Interviewer: This site on 5-hydroxyisourate hydrolase mixes greasy side chains with charged groups and exposed backbone. How does a binder cover the former without stranding polar atoms that water would otherwise satisfy? We start from a helical minibinder of 88 residues.

Target: MSGITTHILDLSRGRPAGGVAVSLARRSGDGWSELGGARTDANGRVPNLLSGDTKASPGTYRLRCETGAYFSSQGVASFHPLVEIVFEVRDGEDYHVPLLVSPFGYTTYRGS

Starting binder: SLNLTPLEMVEEYKAFLGRSIERMRGYGVSEDELRKVAAALAALVESYRAAARSGDEAAIEELAKMVQHARETDPAGLAEYRREVLGQ

Co-folded model of the target and the binder:
């Protein structure tokens, strides 16, 4: 079982994106089962979105990041109201899913 | 209009991203994380370079919007780029 983590970096300001609301869900049948949520800390991190006793089982997961609200709180116009990253989890692997954001674009990748 | 060729847009956007990475270092983002960020952004830059070479108009238009936004966000960085890189 492995952890699921993220790190959100604000490309336009060149700094971590603190205070971004983030939630994690797992695919369940035709829908999504919500697993946890937090706001990124001052360093732009949410180290583990699962409860302390919960490990990620294999499956399809969705990380939702409220990036539009983040930019709106700064008075910055932005294109995406939010970003959702859907990814696969397998046994024995850690999943670091960073998000590089600007007001009109984003990049994500699997970190290590 | 930016009055830039597609390849010039790539170079200006790359310079913007480099300045962003340097600012992140000033905020204490670790060198290990910055290497991963730099690798991901390098791959992005190379995808736009390929698009510029092949004349992929949709990707070039997307890049132009990113460059315009970068200019609006960091006018001091743009001025430095013009003086130090372009000799202006």
């Amino acid at each position: 079982m492995s952890g699921i983590t993220t790190h959100i970096l604000d490309l336009s300001r060149g700094r971590p994106a603190g205070g971004v609301a983030v939630s994690l869900a797992r695919r369940s049948g035709d829908g999504w089962s919500e697993l946890g949520g937090a706001r990124t800390d001052a360093n732009g991190r949410v180290p583990n979105l699962l409860s302390g006793d919960t490990k990620a089982s294999p499956g399809t997961y969705r990380l939702r990041c409220e990036t539009g609200a983040y930019f709106s709180s700064q008075g910055v116009a932005s294109f995406h109201p939010l970003v959702e990253i859907v990814f696969e989890v397998r046994d024995g692997e850690d999943y670091h899913v960073p998000l590089l954001v600007s007001p009109f674009g984003y990049t994500t990748y699997r970190g290590s | 209009s930016l009055n830039l060729t597609p390849l010039e847009m790539v170079e200006e956007y790359k310079a913007f991203l480099g300045r962003s990475i340097e600012r992140m270092r000033g905020y204490g983002v670790s060198e290990d994380e910055l290497r991963k960020v730099a690798a991901a952004l390098a791959a992005l830059v190379e995808s736009y370079r390929a698009a510029a070479r092949s004349g992929d108009e949709a990707a070039i238009e997307e890049l132009a919007k990113m460059v315009q936004h970068a200019r609006e966000t960091d006018p001091a960085g743009l001025a430095e780029y013009r003086r130090e890189v372009l000799g202006q």

Designer: We can compare each mutant with the best design so far. All the structures and binding effects here come from computation, not measurement.

Interviewer: Binder Lys36, in helix 2, hydrogen-bonds to target Ser112. Does p.Lys36Glu compromise recognition of the target?

Designer: No, predicted recognition improves greatly, and the mutation is carried forward. Glutamate keeps that bond, adds one to the backbone of Ser112 and rests against target Gly111 and Ser112. Binder Leu17 also meets target Leu11. Ser112 ends the target chain, and glutamate may simply fit its hydrogen-bond donors better.

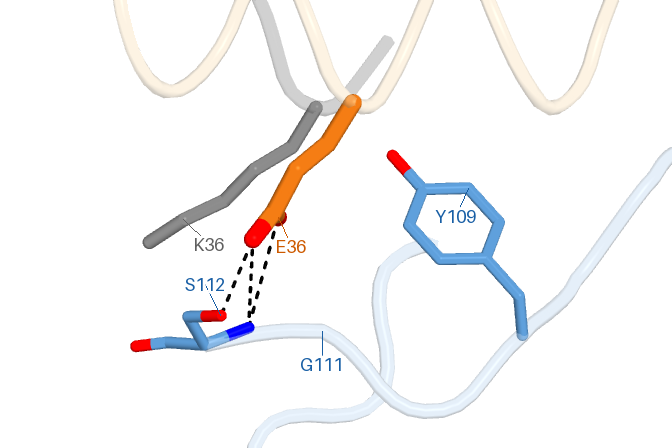
The p.Lys36Glu site, with the old side chain gray, the new one orange, and target Tyr109, Gly111 and Ser112 blue. In every panel, a dashed line is a polar contact in that particular model; the description keeps to bonds found in a majority of the models.

Interviewer: Binder Ala40, in helix 2, lies against target Tyr109. With p.Ala40Leu, would the binder hold on more firmly?

Designer: No, less firmly in the prediction, so alanine stays. Leucine still touches Tyr109, but binder Leu41 loses target Leu100. The extra bulk probably disturbs the neighbouring packing.

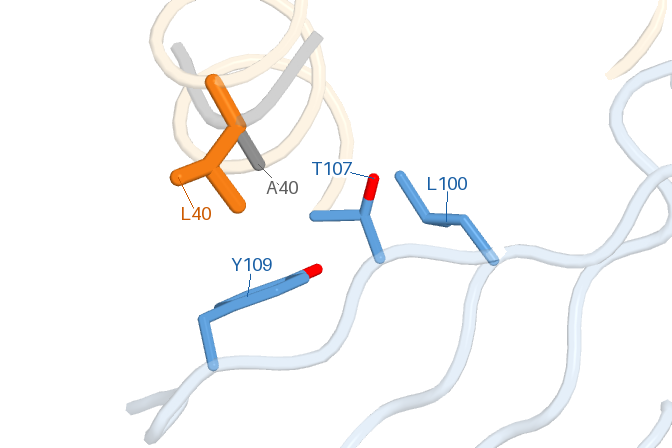
The p.Ala40Leu site with target Leu100, Thr107 and Tyr109.

Interviewer: Binder Arg23, in helix 1, hydrogen-bonds to the backbone of target Arg13 and touches target Gly14. If we make p.Arg23Lys, do we lose affinity?

Designer: No, predicted affinity is about the same, and arginine stays. Lysine keeps the Gly14 contact without the hydrogen bond, while binder Leu17 loses target Leu11. A long, positive side chain may be enough here.

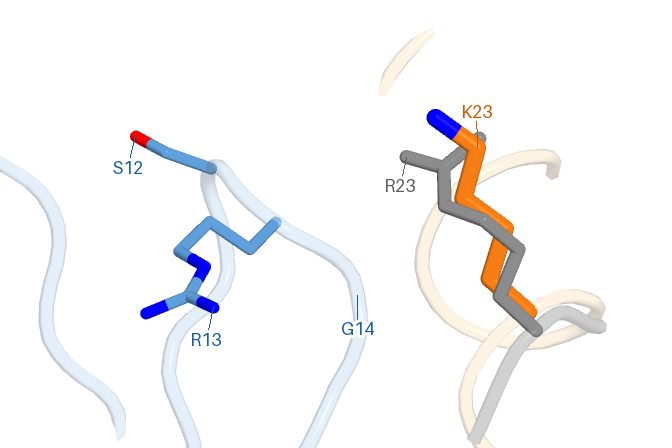
The p.Arg23Lys site with target Ser12, Arg13 and Gly14.

Interviewer: Binder Met66, in helix 3, leans on target Phe104. Rate p.Met66Glu: helps, hurts, or neutral?

Designer: It helps predicted binding and joins the best design so far. Glutamate still touches Phe104, and now hydrogen-bonds to target Ser102 and the target backbone at Phe104 and Gly105. This loop edge seems to offer donors that a carboxylate satisfies better than methionine can.

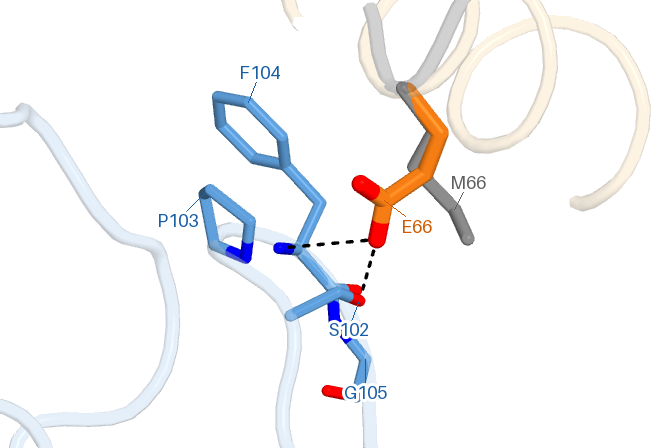
The p.Met66Glu site with target Ser102, Pro103, Phe104 and Gly105.

Interviewer: Next door, binder Lys65 also touches target Phe104. What would you expect p.Lys65Glu to do to binding strength, if anything?

Designer: Probably nothing, by the prediction, so lysine remains. Glutamate makes the same contact, suggesting that charge matters little here.

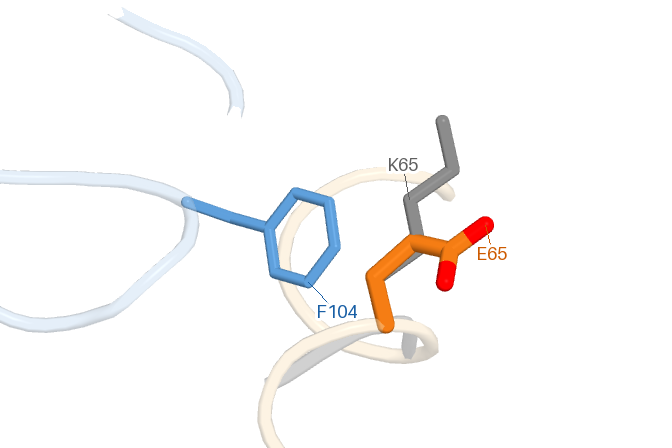
The p.Lys65Glu site with target Phe104.

Interviewer: Binder Gly77, in helix 3, has no lasting contact with the target. Does p.Gly77Val compromise recognition?

Designer: No, modelled recognition improves, and we keep valine. It rests against target Arg13. Binder Arg23 also gains a bond to the backbone of target Ser12, while binder Tyr27 and Val29 reach target Gly14 and Pro16 respectively. Filling a gap may settle the binder along this whole stretch.

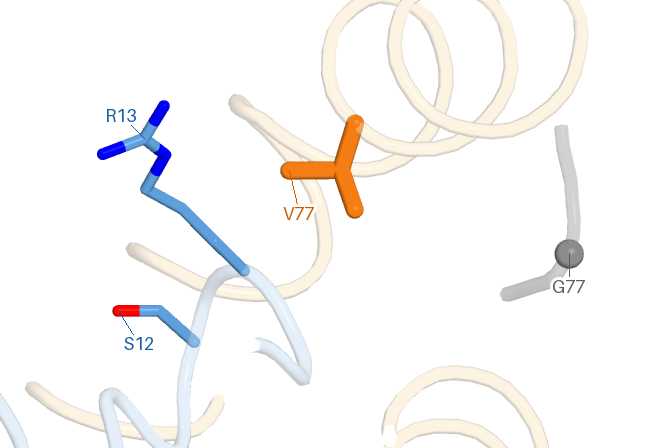
The p.Gly77Val site with target Ser12 and Arg13, the old binder laid onto the new pose.

Interviewer: Binder Leu44, in helix 2, only grazes target Thr107. Would p.Leu44Tyr give a firmer hold?

Designer: No, the computed hold is about as firm as before, and leucine stays. Tyrosine contacts target Tyr106 and Thr107 and bonds to the Tyr106 backbone, but binder Tyr27 loses target Gly14. The gains may merely offset that loss and the cost of taking a hydroxyl out of water.

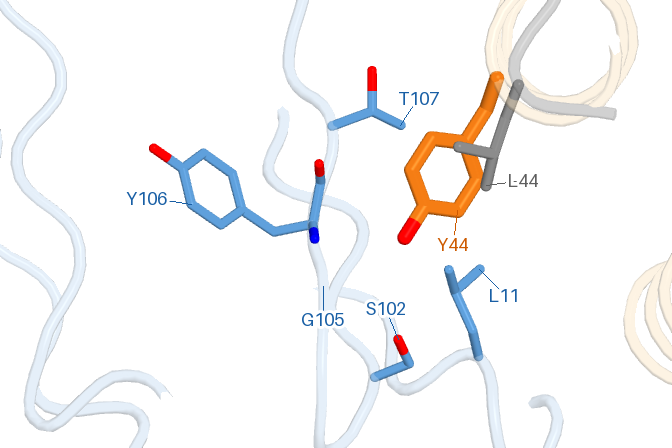
The p.Leu44Tyr site with target Leu11, Ser102, Gly105, Tyr106 and Thr107.

Interviewer: Binder Tyr27, in helix 1, covers target Gly14, Arg15 and Pro16. If we make p.Tyr27Trp, do we lose affinity?

Designer: No, predicted affinity holds about level, so tyrosine remains. Tryptophan covers Arg15 and Pro16, and binder Phe16 gains target Leu11. Binder Arg23 loses its bond to target Ser12, and binder Glu84 its salt bridge to target Arg15. Either aromatic ring seems to cover this patch adequately.

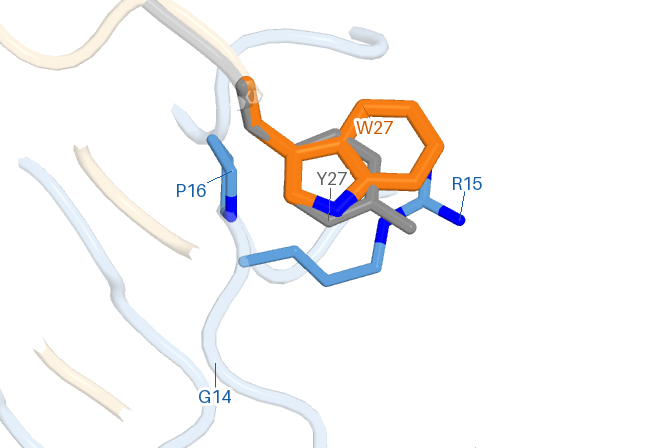
The p.Tyr27Trp site with target Gly14, Arg15 and Pro16.

Interviewer: Binder Arg23 now bonds to the target backbone at Ser12 and Arg13, and touches Gly14. How do you rate p.Arg23Asn?

Designer: It hurts predicted binding and is set aside. Asparagine bonds to the target backbone at Arg13 and Gly14 and still touches Gly14. Binder Phe16 gains target Leu11, while binder Tyr27 loses Gly14. Since lysine is tolerated, length or positive charge probably matters more than backbone bonding.

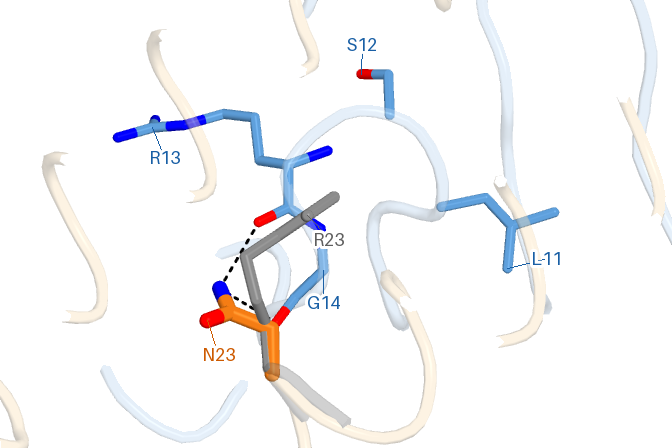
The p.Arg23Asn site with target Leu11, Ser12, Arg13 and Gly14.

Interviewer: Binder His69, in helix 3, sits against target Val76 and Pro103. What do you expect from p.His69Met?

Designer: Much weaker predicted binding, so histidine stays. Methionine keeps Pro103 but trades Val76 for target Phe104. Binder Arg23, Tyr27 and Val29 also lose the contacts that arrived with Val77. The compact ring may seat the binder in a way that a flexible chain cannot.

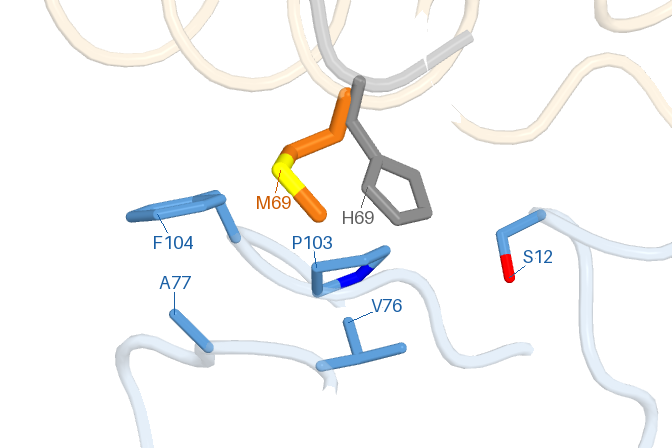
The p.His69Met site with target Ser12, Val76, Ala77, Pro103 and Phe104.

Interviewer: Back to binder Tyr27, over target Gly14 through Pro16. Does p.Tyr27Asn compromise recognition?

Designer: Yes, computed recognition suffers, and we keep tyrosine. Asparagine bonds to the Gly14 backbone and touches target Arg15, but leaves Pro16. Binder Val77 loses target Arg13, and binder Glu80 loses its salt bridges. A hydrogen bond apparently cannot replace a broad ring here.

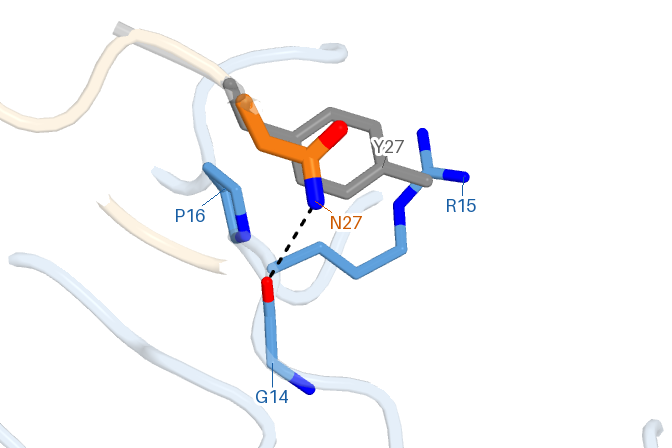
The p.Tyr27Asn site with target Gly14, Arg15 and Pro16.

Interviewer: Those salt bridges link binder Glu80, in helix 3, to target Arg13 and Arg15. With p.Glu80Tyr, would the binder hold on more firmly?

Designer: No, less firmly in the model, so glutamate remains. Tyrosine finds no stable partner, and binder Arg23, Tyr27 and Val29 again lose their added contacts. Removing a negative charge beside those arginines is the likely cost.

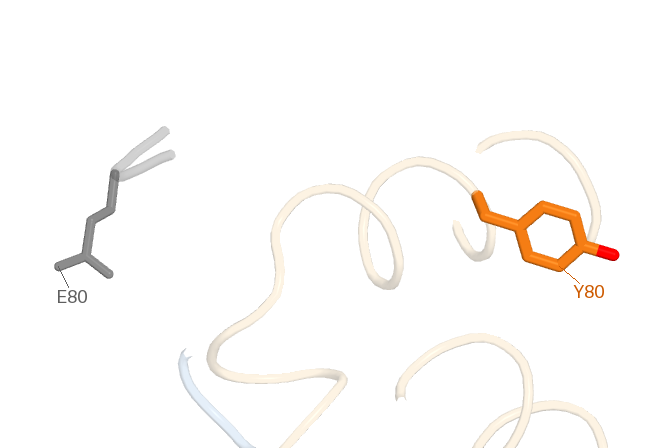
The p.Glu80Tyr site, with the old binder laid onto the new pose and no target residue close enough to draw.

Interviewer: Binder Phe16, in helix 1, rests on target Ser12. If we make p.Phe16Tyr, do we lose affinity?

Designer: Yes, predicted affinity falls sharply, and phenylalanine stays. Tyrosine bonds to the Ser12 backbone, while binder Arg23 loses its own bond there. Binder Tyr27 and Val29 lose target Gly14 and Pro16 respectively. Accommodating the hydroxyl may shift the binder against this loop.

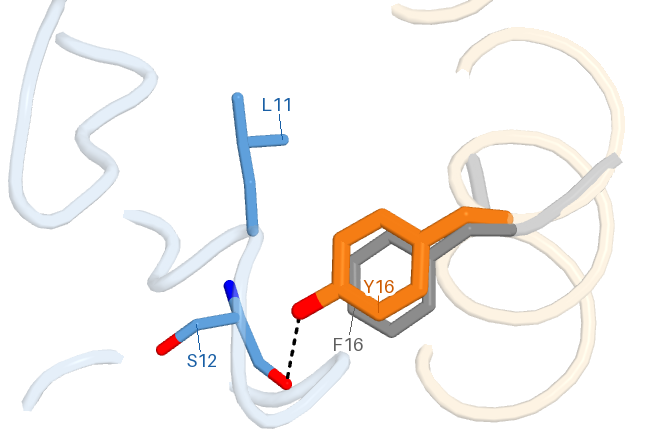
The p.Phe16Tyr site with target Leu11 and Ser12.

Interviewer: Binder Glu33, in helix 2, touches and hydrogen-bonds to target His7, and forms a salt bridge with target Arg45. Does p.Glu33Leu help, hurt, or neither?

Designer: It hurts predicted binding badly and is dropped. Leucine still touches His7, but both polar interactions disappear. With no contacts lost elsewhere, the carboxylate itself appears to be what counts.

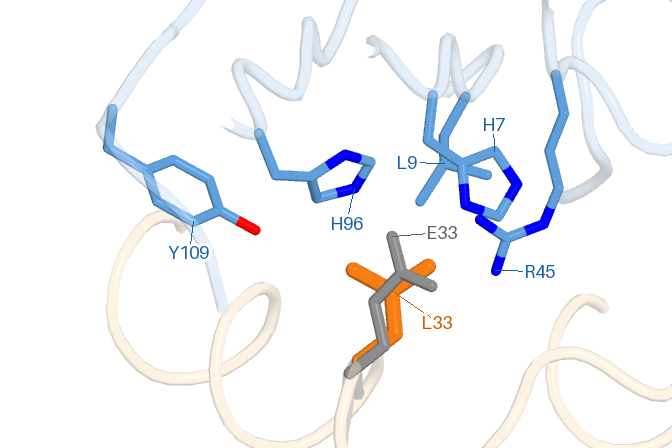
The p.Glu33Leu site with target His7, Leu9, Arg45, His96 and Tyr109.

Interviewer: Binder Val37, in helix 2, meets target Leu100. What would you expect p.Val37Trp to do to binding?

Designer: Weaken it greatly, according to the prediction, so valine stays. Tryptophan reaches target Leu9, Pro98, Leu99, Leu100, Thr107 and Tyr109. Yet binder Glu36 loses its bond to the backbone of target Ser112, and binder Tyr27 loses target Gly14. The added contacts probably reflect crowding.

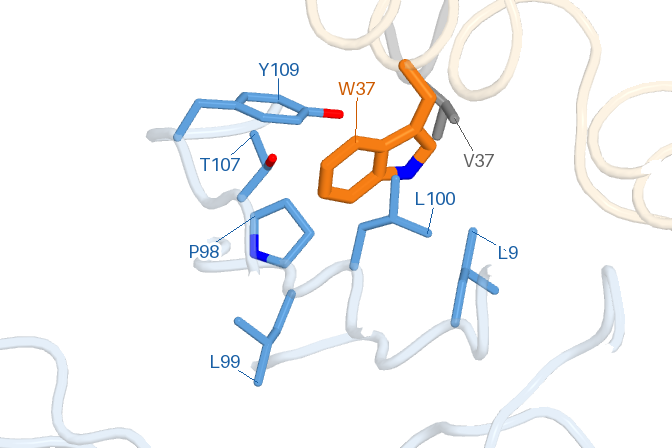
The p.Val37Trp site with target Leu9, Pro98, Leu99, Leu100, Thr107 and Tyr109.

Interviewer: At that same valine beside target Leu100, does p.Val37Met compromise recognition?

Designer: No, predicted recognition is essentially unaffected, and valine remains. Methionine touches target Leu9 and Leu100. Binder Phe16 gains target Leu11, binder Val29 swaps target Pro16 for Leu9, and binder Arg23 loses its backbone bonds. A flexible chain seems to fit where a bulky, rigid ring does not.

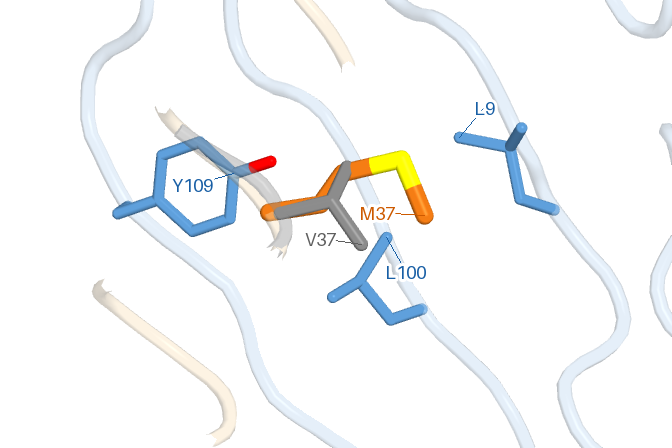
The p.Val37Met site with target Leu9, Leu100 and Tyr109.

Interviewer: Binder Glu66 touches target Phe104 and bonds to target Ser102 and the backbone of Phe104 and Gly105. Would p.Glu66Asp hold the target more firmly?

Designer: No, about as firmly in the model, so glutamate stays. Aspartate makes the same contacts, while binder Phe16 gains target Leu11 and binder Arg23 loses its bond to target Ser12. The carboxylate seems more important than its exact reach.

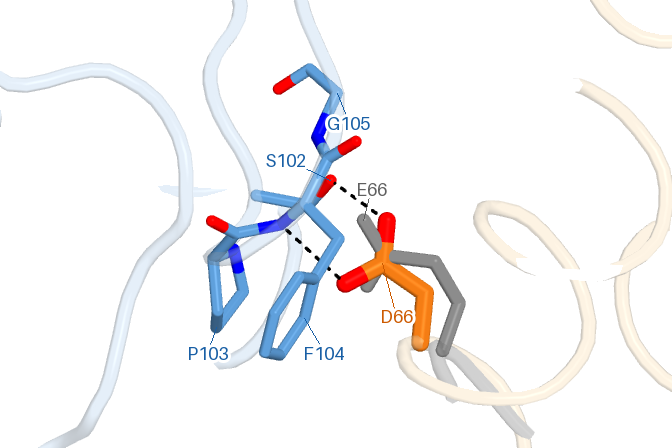
The p.Glu66Asp site with target Ser102, Pro103, Phe104 and Gly105.

Interviewer: Which design comes out best overall?

Designer: The one carrying p.Lys36Glu/p.Met66Glu/p.Gly77Val. Its predicted binding is far better than that of the start, and its interface is modelled with confidence.

Final binder: SLNLTPLEMVEEYKAFLGRSIERMRGYGVSEDELREVAAALAALVESYRAAARSGDEAAIEELAKEVQHARETDPAVLAEYRREVLGQ

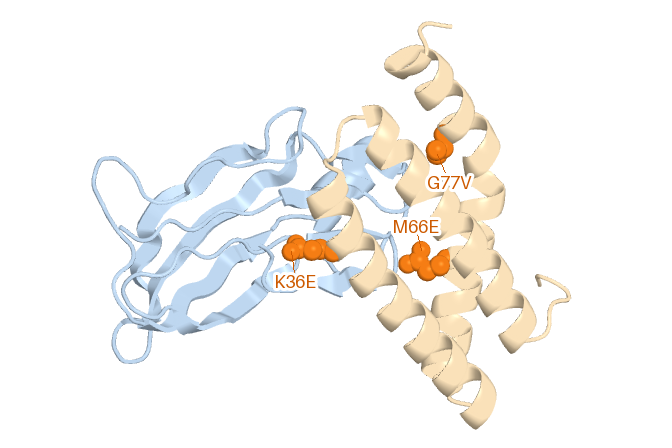
The final complex, with the target pale blue, the binder pale orange and side chains that differ from the start as orange spheres.

Interviewer: So what does this target want from a binder?

Designer: The predictions favor carboxylates at binder position 33 for target His7 and Arg45, at 36 for target Ser112, at 66 for target Ser102 and the nearby backbone, and at 80 for target Arg13 and Arg15. Along the target stretch from Ser12 to Pro16, they favor a binder with phenylalanine at 16, a long positive side chain at 23, an aromatic ring at 27 and valine at 77. Binder His69 suits target Val76 and Pro103, while valine or methionine at 37 and alanine at 40 suit target Leu100 and Tyr109.

They argue against oversized side chains at binder positions 37 and 40, a hydroxyl on the ring at 16, asparagine at 23 or 27, methionine at 69, and losing the acid at 33 or 80. An added contact is not enough by itself, so judge it alongside what the rest of the interface gives up.